The starting design is a 92-residue minibinder that lays its first and third helices against a helix-turn-helix domain protein from Aeoliella mucimassa. All structures and binding effects described here are computed predictions, not measurements.

Target sequence: MTTRQLRNWLTEHLKEAEPLDHESTMADPRGVATFAAKKLGLLGHGRGELLARAGWVETAADCAAVLVDCLASLPSDGPADPDTLSPSDVARILGVDADTVRGWIRNNELRAANIANGNRPRWIITRQELDSFLANRQEQPTTARRASRF

Starting binder: SSGKKISEAFFREIMSTLANNALEESDSPAVRRLLREAYRELLGMMRDFNRKFDENGGGSQEAQDRFYNDFFDVYFDYERRLDEIIEEERRQ

From binder helix 1, Phe10 rests on target Asp28, Gly31 and Val32, and Ile14 on target Trp9 and Phe35. Helix 3 lines up Tyr68, Phe72, Tyr75 and Phe76 along the target helix that carries Phe35. Beside them, binder Asp73 and Glu79 form salt bridges with target Lys38 and Lys39, respectively. Each candidate is made from, and compared with, the best design so far, called the parent.

What do S7F, F10V, I14W and Y75L do together? They are predicted to diminish binding greatly, and the candidate has no reliable placement. Valine may be too short to cover target Gly31 and Val32, while tryptophan may crowd target Phe35, which also loses the neighbouring ring of binder Tyr75.

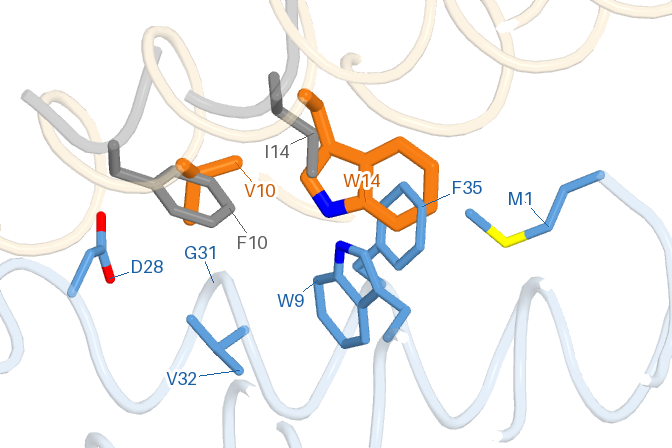
I14W and F10V are overlaid on the parent's pose, with old side chains gray, new ones orange, and target residues, including Trp9, Val32 and Phe35, blue. Dashes in these pictures mark polar contacts in a single prediction; the discussion ignores those that don't recur across predictions.

How does a candidate with S7K, A9E, F72L and F76M fare? It shows a large predicted loss, with its position on the target uncertain. The parent's Phe72 and Phe76 both lean on target Phe35, and leucine and methionine, though hydrophobic, may not replace those broad, flat faces.

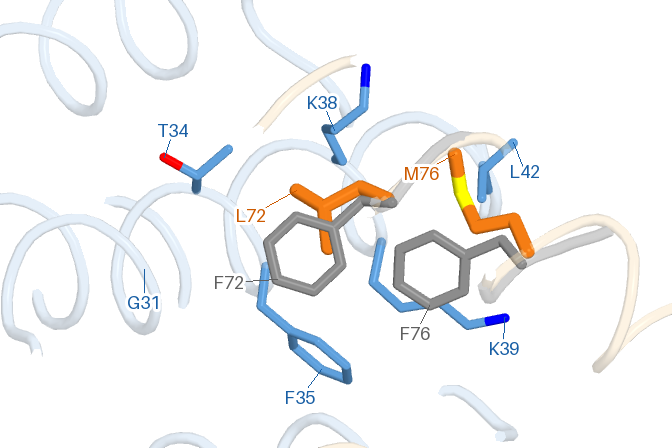
F72L and F76M are overlaid on the parent's pose near target Phe35, Lys38 and Leu42.

What about I14L with F76L? The predicted loss is again large, and no dependable binding geometry emerges. Both original side chains touch target Phe35, from different helices, which suggests that shape matters here as well as hydrophobicity.

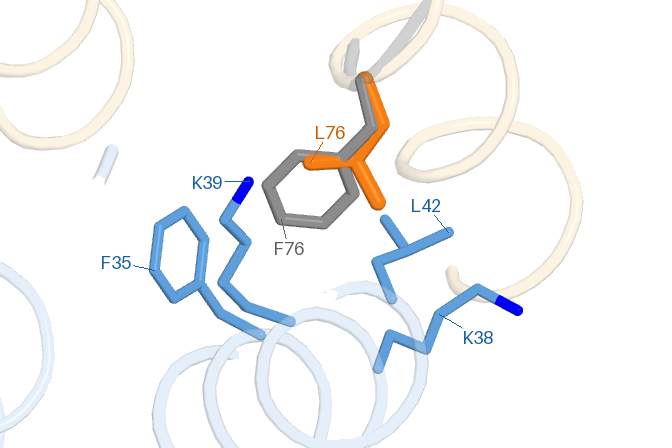
F76L is overlaid on the parent's pose beside target Phe35, Lys38, Lys39 and Leu42.

What follows from K4A, E13L, I14M and F72W? Predicted binding falls sharply. Binder Leu13 cannot make glutamate's hydrogen bond to target His13, though Met14 keeps isoleucine's partners. Trp72 gains a hydrogen bond to target Thr34 but leaves Lys38. Binder Gln64, Asp65 and Tyr68 also lose packing, perhaps because the larger ring unseats helix 3.

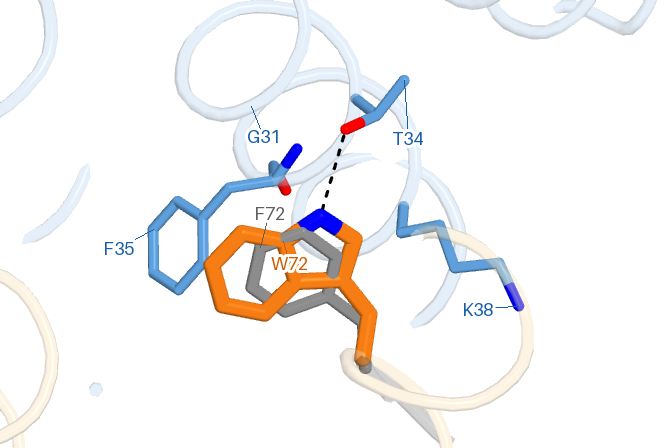
F72W is shown with target Gly31, Thr34, Phe35 and Lys38.

Where do R33A and Q61S lead? They are predicted to boost binding, and both pass into the new parent. Gln61, in helix 3, touches target Trp56 and hydrogen-bonds to the Gly55 backbone. In a shifted pose, Ser61 instead bonds to target Glu58 and, through both backbone and side chain, to Arg30. The short hydroxyl side chain probably explains the gain, since position 33, in helix 2, has no lasting target contact either way.

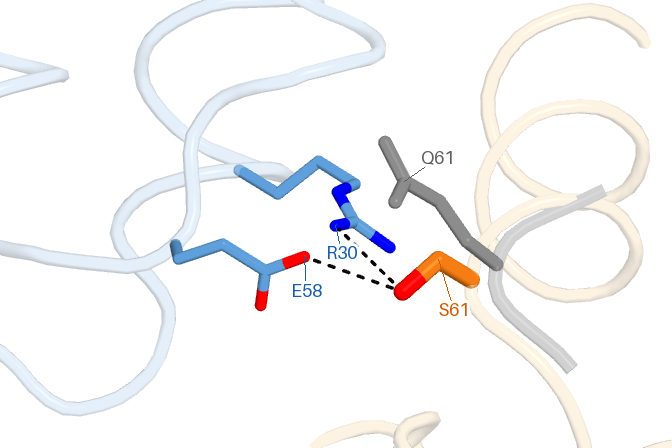
Q61S is shown near target Arg30 and Glu58, with the old binder laid onto the new pose.

How do E24D, E79N, E87D and R90G affect this parent? They bring a large predicted loss and leave the pose unresolved. Neutral asparagine cannot keep Glu79's salt bridge to target Lys39, one plausible cause. Binder Glu24, in helix 1, bonds to target Arg102 through backbone, so the effect of shortening it is unclear.

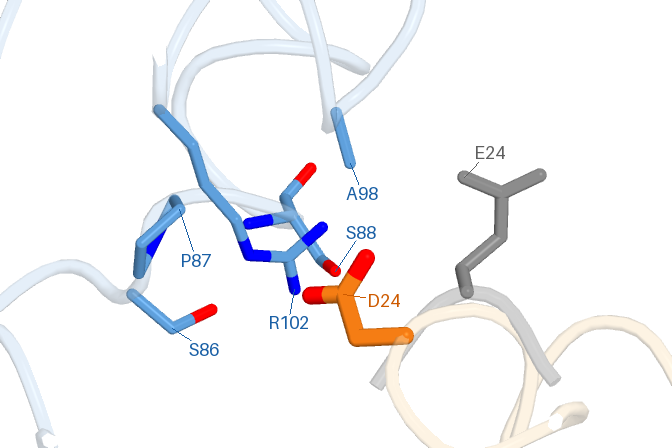
E24D is overlaid on the parent's pose near target Ser86, Ala98 and Arg102.

What happens with F72S and E89W, both in helix 3? Binding is predicted to diminish greatly. Phe72 spans target Gly31, Thr34, Phe35 and Lys38, whereas serine reaches only Lys38. The binder shifts and loses packing at target Ala27, Arg30 and Gly55. Position 89 makes no steady contact, so the missing ring is the likelier cause.

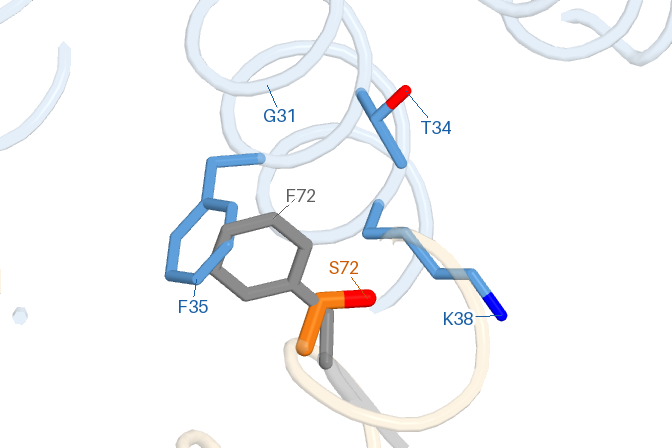
F72S is shown with target Gly31, Thr34, Phe35 and Lys38.

And the combination of A9N, I14V, S26A and E87K? It gives a large predicted loss. Of these binder positions, only 14 consistently touches the target, and valine, one carbon smaller, no longer reaches target Phe35. That gap may explain why the pose moves and binder Ser7 leaves target Ala27.

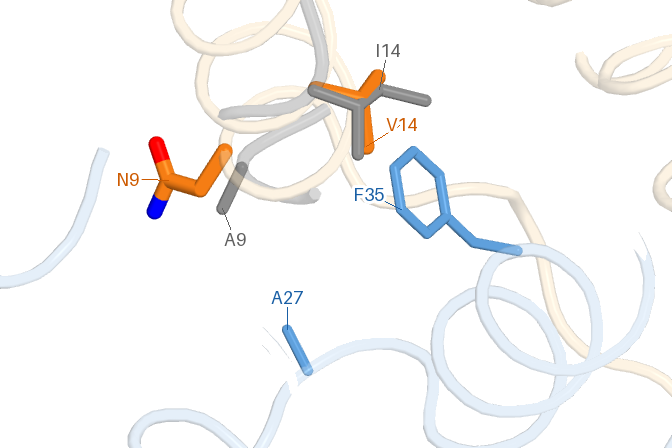
I14V and A9N are shown with target Ala27 and Phe35.

What comes of pairing A9L with E79I? Expected binding drops steeply, and the binder cannot be placed with confidence. Isoleucine can make neither Glu79's salt bridge to target Lys39 nor its hydrogen bond to the target Met1 backbone. This probably matters more than replacing binder Ala9, which has no regular partner.

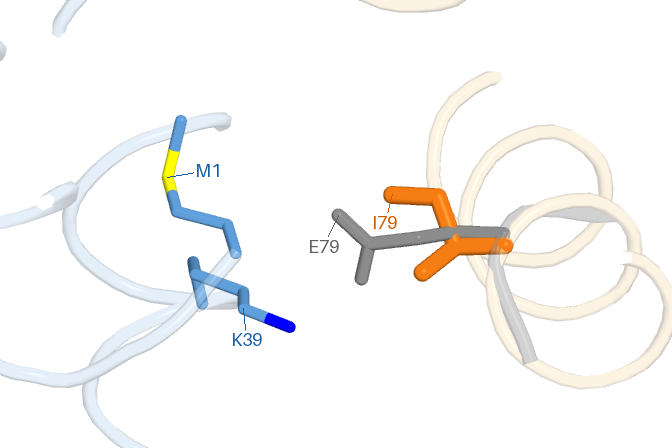
E79I is overlaid on the parent's pose beside target Met1 and Lys39.

How do Q64E and E79A compare with the parent? They are predicted to diminish binding severely, with no settled pose. Binder Gln64 hydrogen-bonds to target Arg30, and glutamate could in principle pair with that positive charge. Any such benefit may be outweighed by alanine giving up the links to target Met1 and Lys39.

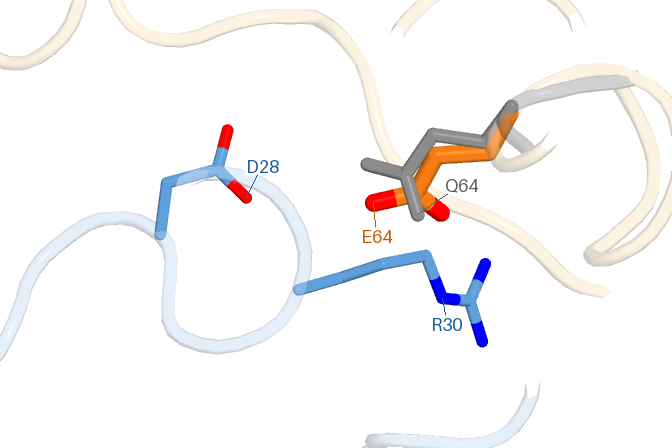
Q64E is overlaid on the parent's pose near target Asp28 and Arg30.

What is the effect of F76I and R90W? The result is a large predicted loss. Trp90, late in helix 3, removes a positive charge near target arginines and settles against target Arg102, Ile105 and Trp123. But Ile76 loses target Phe35 and Lys39, and binder Gln64 no longer lies against target Arg30. New peripheral contacts apparently cannot compensate for a weakened centre.

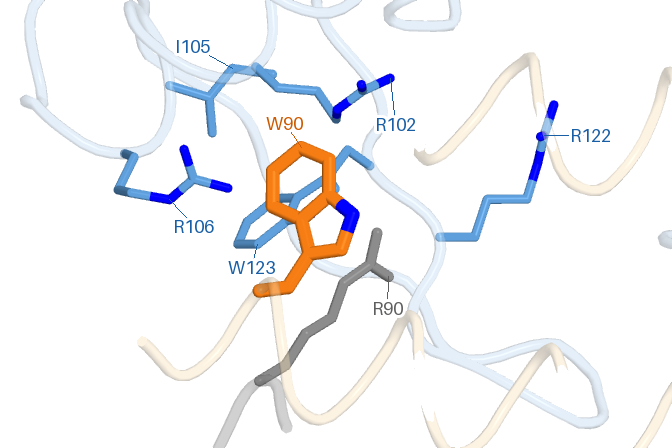
R90W is shown with target Arg102, Ile105, Arg122 and Trp123.

How does the design respond to S61I and F76D? Predicted binding is far weaker. Ile61 still touches target Arg30 but loses serine's hydrogen bonds. Asp76 gains a salt bridge to target Lys39 while giving up Phe35 and Lys38. That trade seems costly, even with new hydrogen bonds from helix 1 to target Gln5 and Trp9.

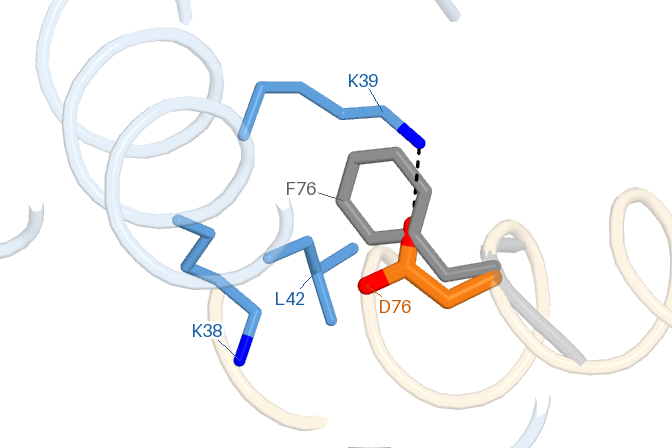
F76D is shown near target Lys38, Lys39 and Leu42, with the old binder laid onto the new pose.

What do F10H, Y68D, D73Y and E87W yield? A large predicted loss follows, without a trustworthy pose. Binder Tyr68 hydrogen-bonds to target Asp28 and covers Arg30, Gly31 and Thr34. Aspartate would cover less and might repel Asp28, while tyrosine at binder position 73 cannot keep the salt bridge to target Lys38.

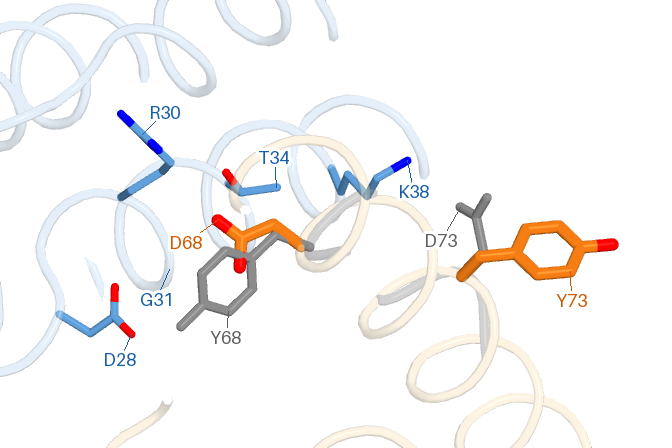
Y68D and D73Y are overlaid on the parent's pose near target Asp28, Arg30 and Lys38.

What if F10H comes instead with T17I, N69V and R91S? This set is also predicted to diminish binding greatly, and its placement is uncertain. Polar histidine may suit the surface at target Gly31 and Val32 less well than phenylalanine. Valine also removes binder Asn69's hydrogen bond to target Lys38, but the effects cannot be separated.

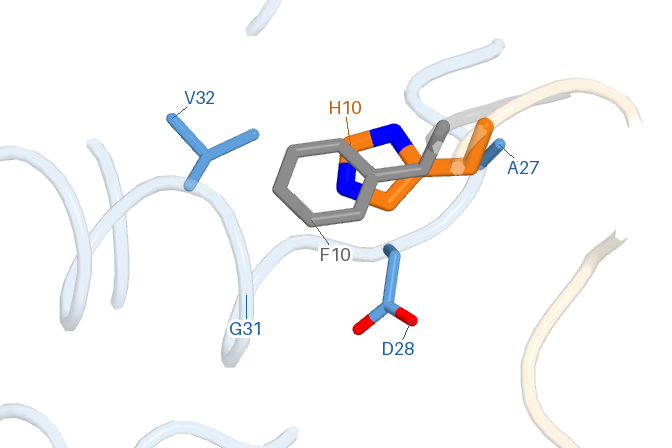
F10H is overlaid on the parent's pose beside target Asp28, Gly31 and Val32.

How do F76L and E79D play out? They produce a large predicted loss. Binder Asp79 keeps the bonds to target Met1 and Lys39, and Leu76 still meets target Lys38, Lys39 and Leu42. Like isoleucine and aspartate at this position, however, leucine misses target Phe35, a likely contributor. Binder Ser7 also slips off target Ala27.

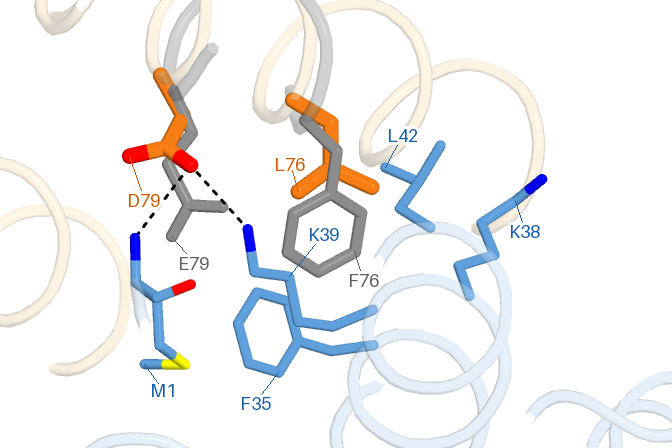
F76L and E79D are shown with target Met1, Phe35, Lys39 and Leu42.

What results from I6M, Q64T, D65S and N69V? There is a predicted gain, and this candidate becomes the parent. In helix 3, Ser65 stays against target Gly55 and adds hydrogen bonds to its backbone and to target Arg30. Thr64 touches Arg30 without glutamine's hydrogen bond, Val69 gives up target Lys38, and Met6, in the loop, only grazes target Asp28. The pose shifts, and binder Glu13 moves away from the like charge of target Glu16. Serine's new bonds may outweigh the lost ones, though no candidate isolates them.

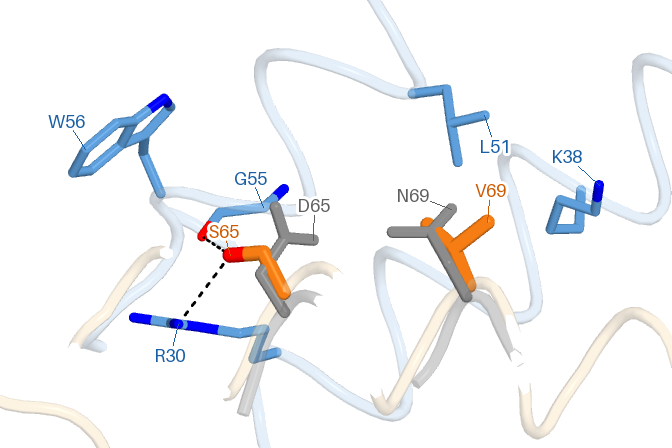
D65S and N69V are shown with target Arg30, Lys38, Leu51 and Gly55.

What do F10M and A63E do to this parent? They are predicted to diminish binding markedly. Met10 keeps phenylalanine's partners, target Asp28, Gly31 and Val32, and position 63, in helix 3, has no stable contact. The pose shifts and binder Ser7 leaves target Ala27, but the contacts do not readily explain so large a loss.

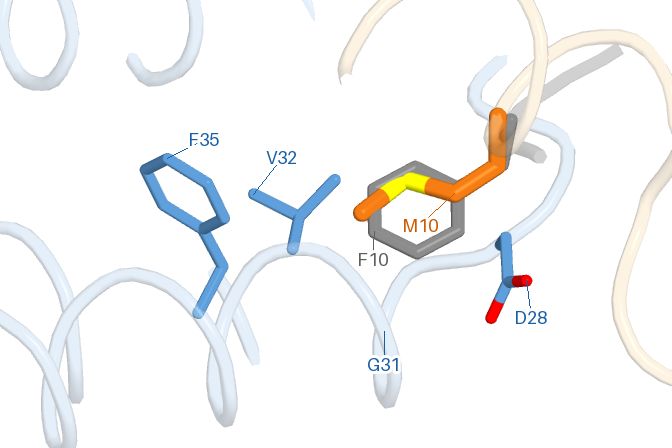
F10M is shown with target Asp28, Gly31, Val32 and Phe35.

How does S7Y with F10N turn out? The predicted loss is large, and no convincing pose emerges. In the parent's loop, little Ser7 nestles against target Ala27 and Asp28, with a backbone hydrogen bond to the latter. Tyrosine may be too bulky there, while asparagine lacks the hydrophobic face that binder Phe10 offers target Gly31 and Val32.

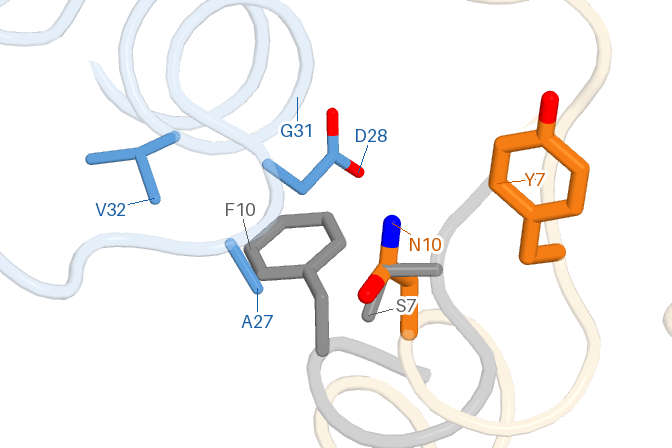
F10N and S7Y are overlaid on the parent's pose near target Ala27, Asp28, Gly31 and Val32.

The best design overall carries I6M, R33A, Q61S, Q64T, D65S and N69V. Its interface is modelled with confidence, and it shows a large predicted gain over the start.

Final binder: SSGKKMSEAFFREIMSTLANNALEESDSPAVRALLREAYRELLGMMRDFNRKFDENGGGSSEATSRFYVDFFDVYFDYERRLDEIIEEERRQ

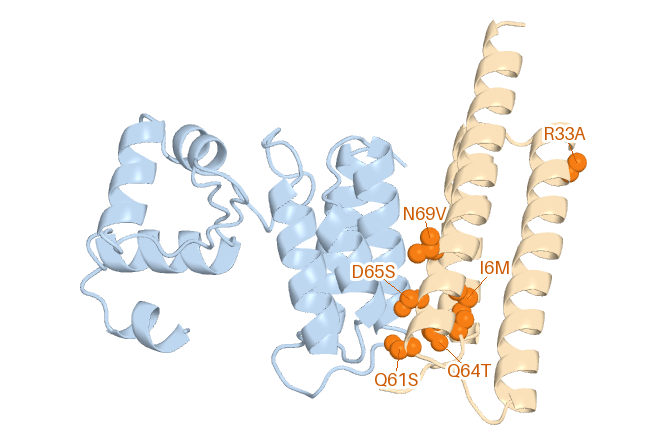
The final complex has the target in pale blue and the binder in pale orange, with side chains that differ from the start as orange spheres.

Against this target, the predictions favor an aromatic core on the helix bearing target Gly31 and Phe35: binder Phe10, Tyr68, Phe72, Tyr75 and Phe76, supported by Ile14. They favor keeping acidic side chains at binder positions 73 and 79, opposite target Lys38 and Lys39, and a small serine at position 7. Around target Arg30 and Gly55, they favor short hydroxyl side chains, with binder Ser61 and Ser65 supplying hydrogen bonds and Thr64 adding packing.

The predictions argue against resizing or replacing the core side chains, even with similar hydrophobic ones, against removing the charge at binder position 79, and against trading contact with target Phe35 for contacts at the periphery. Because every candidate combines changes, these preferences for single positions remain inferences.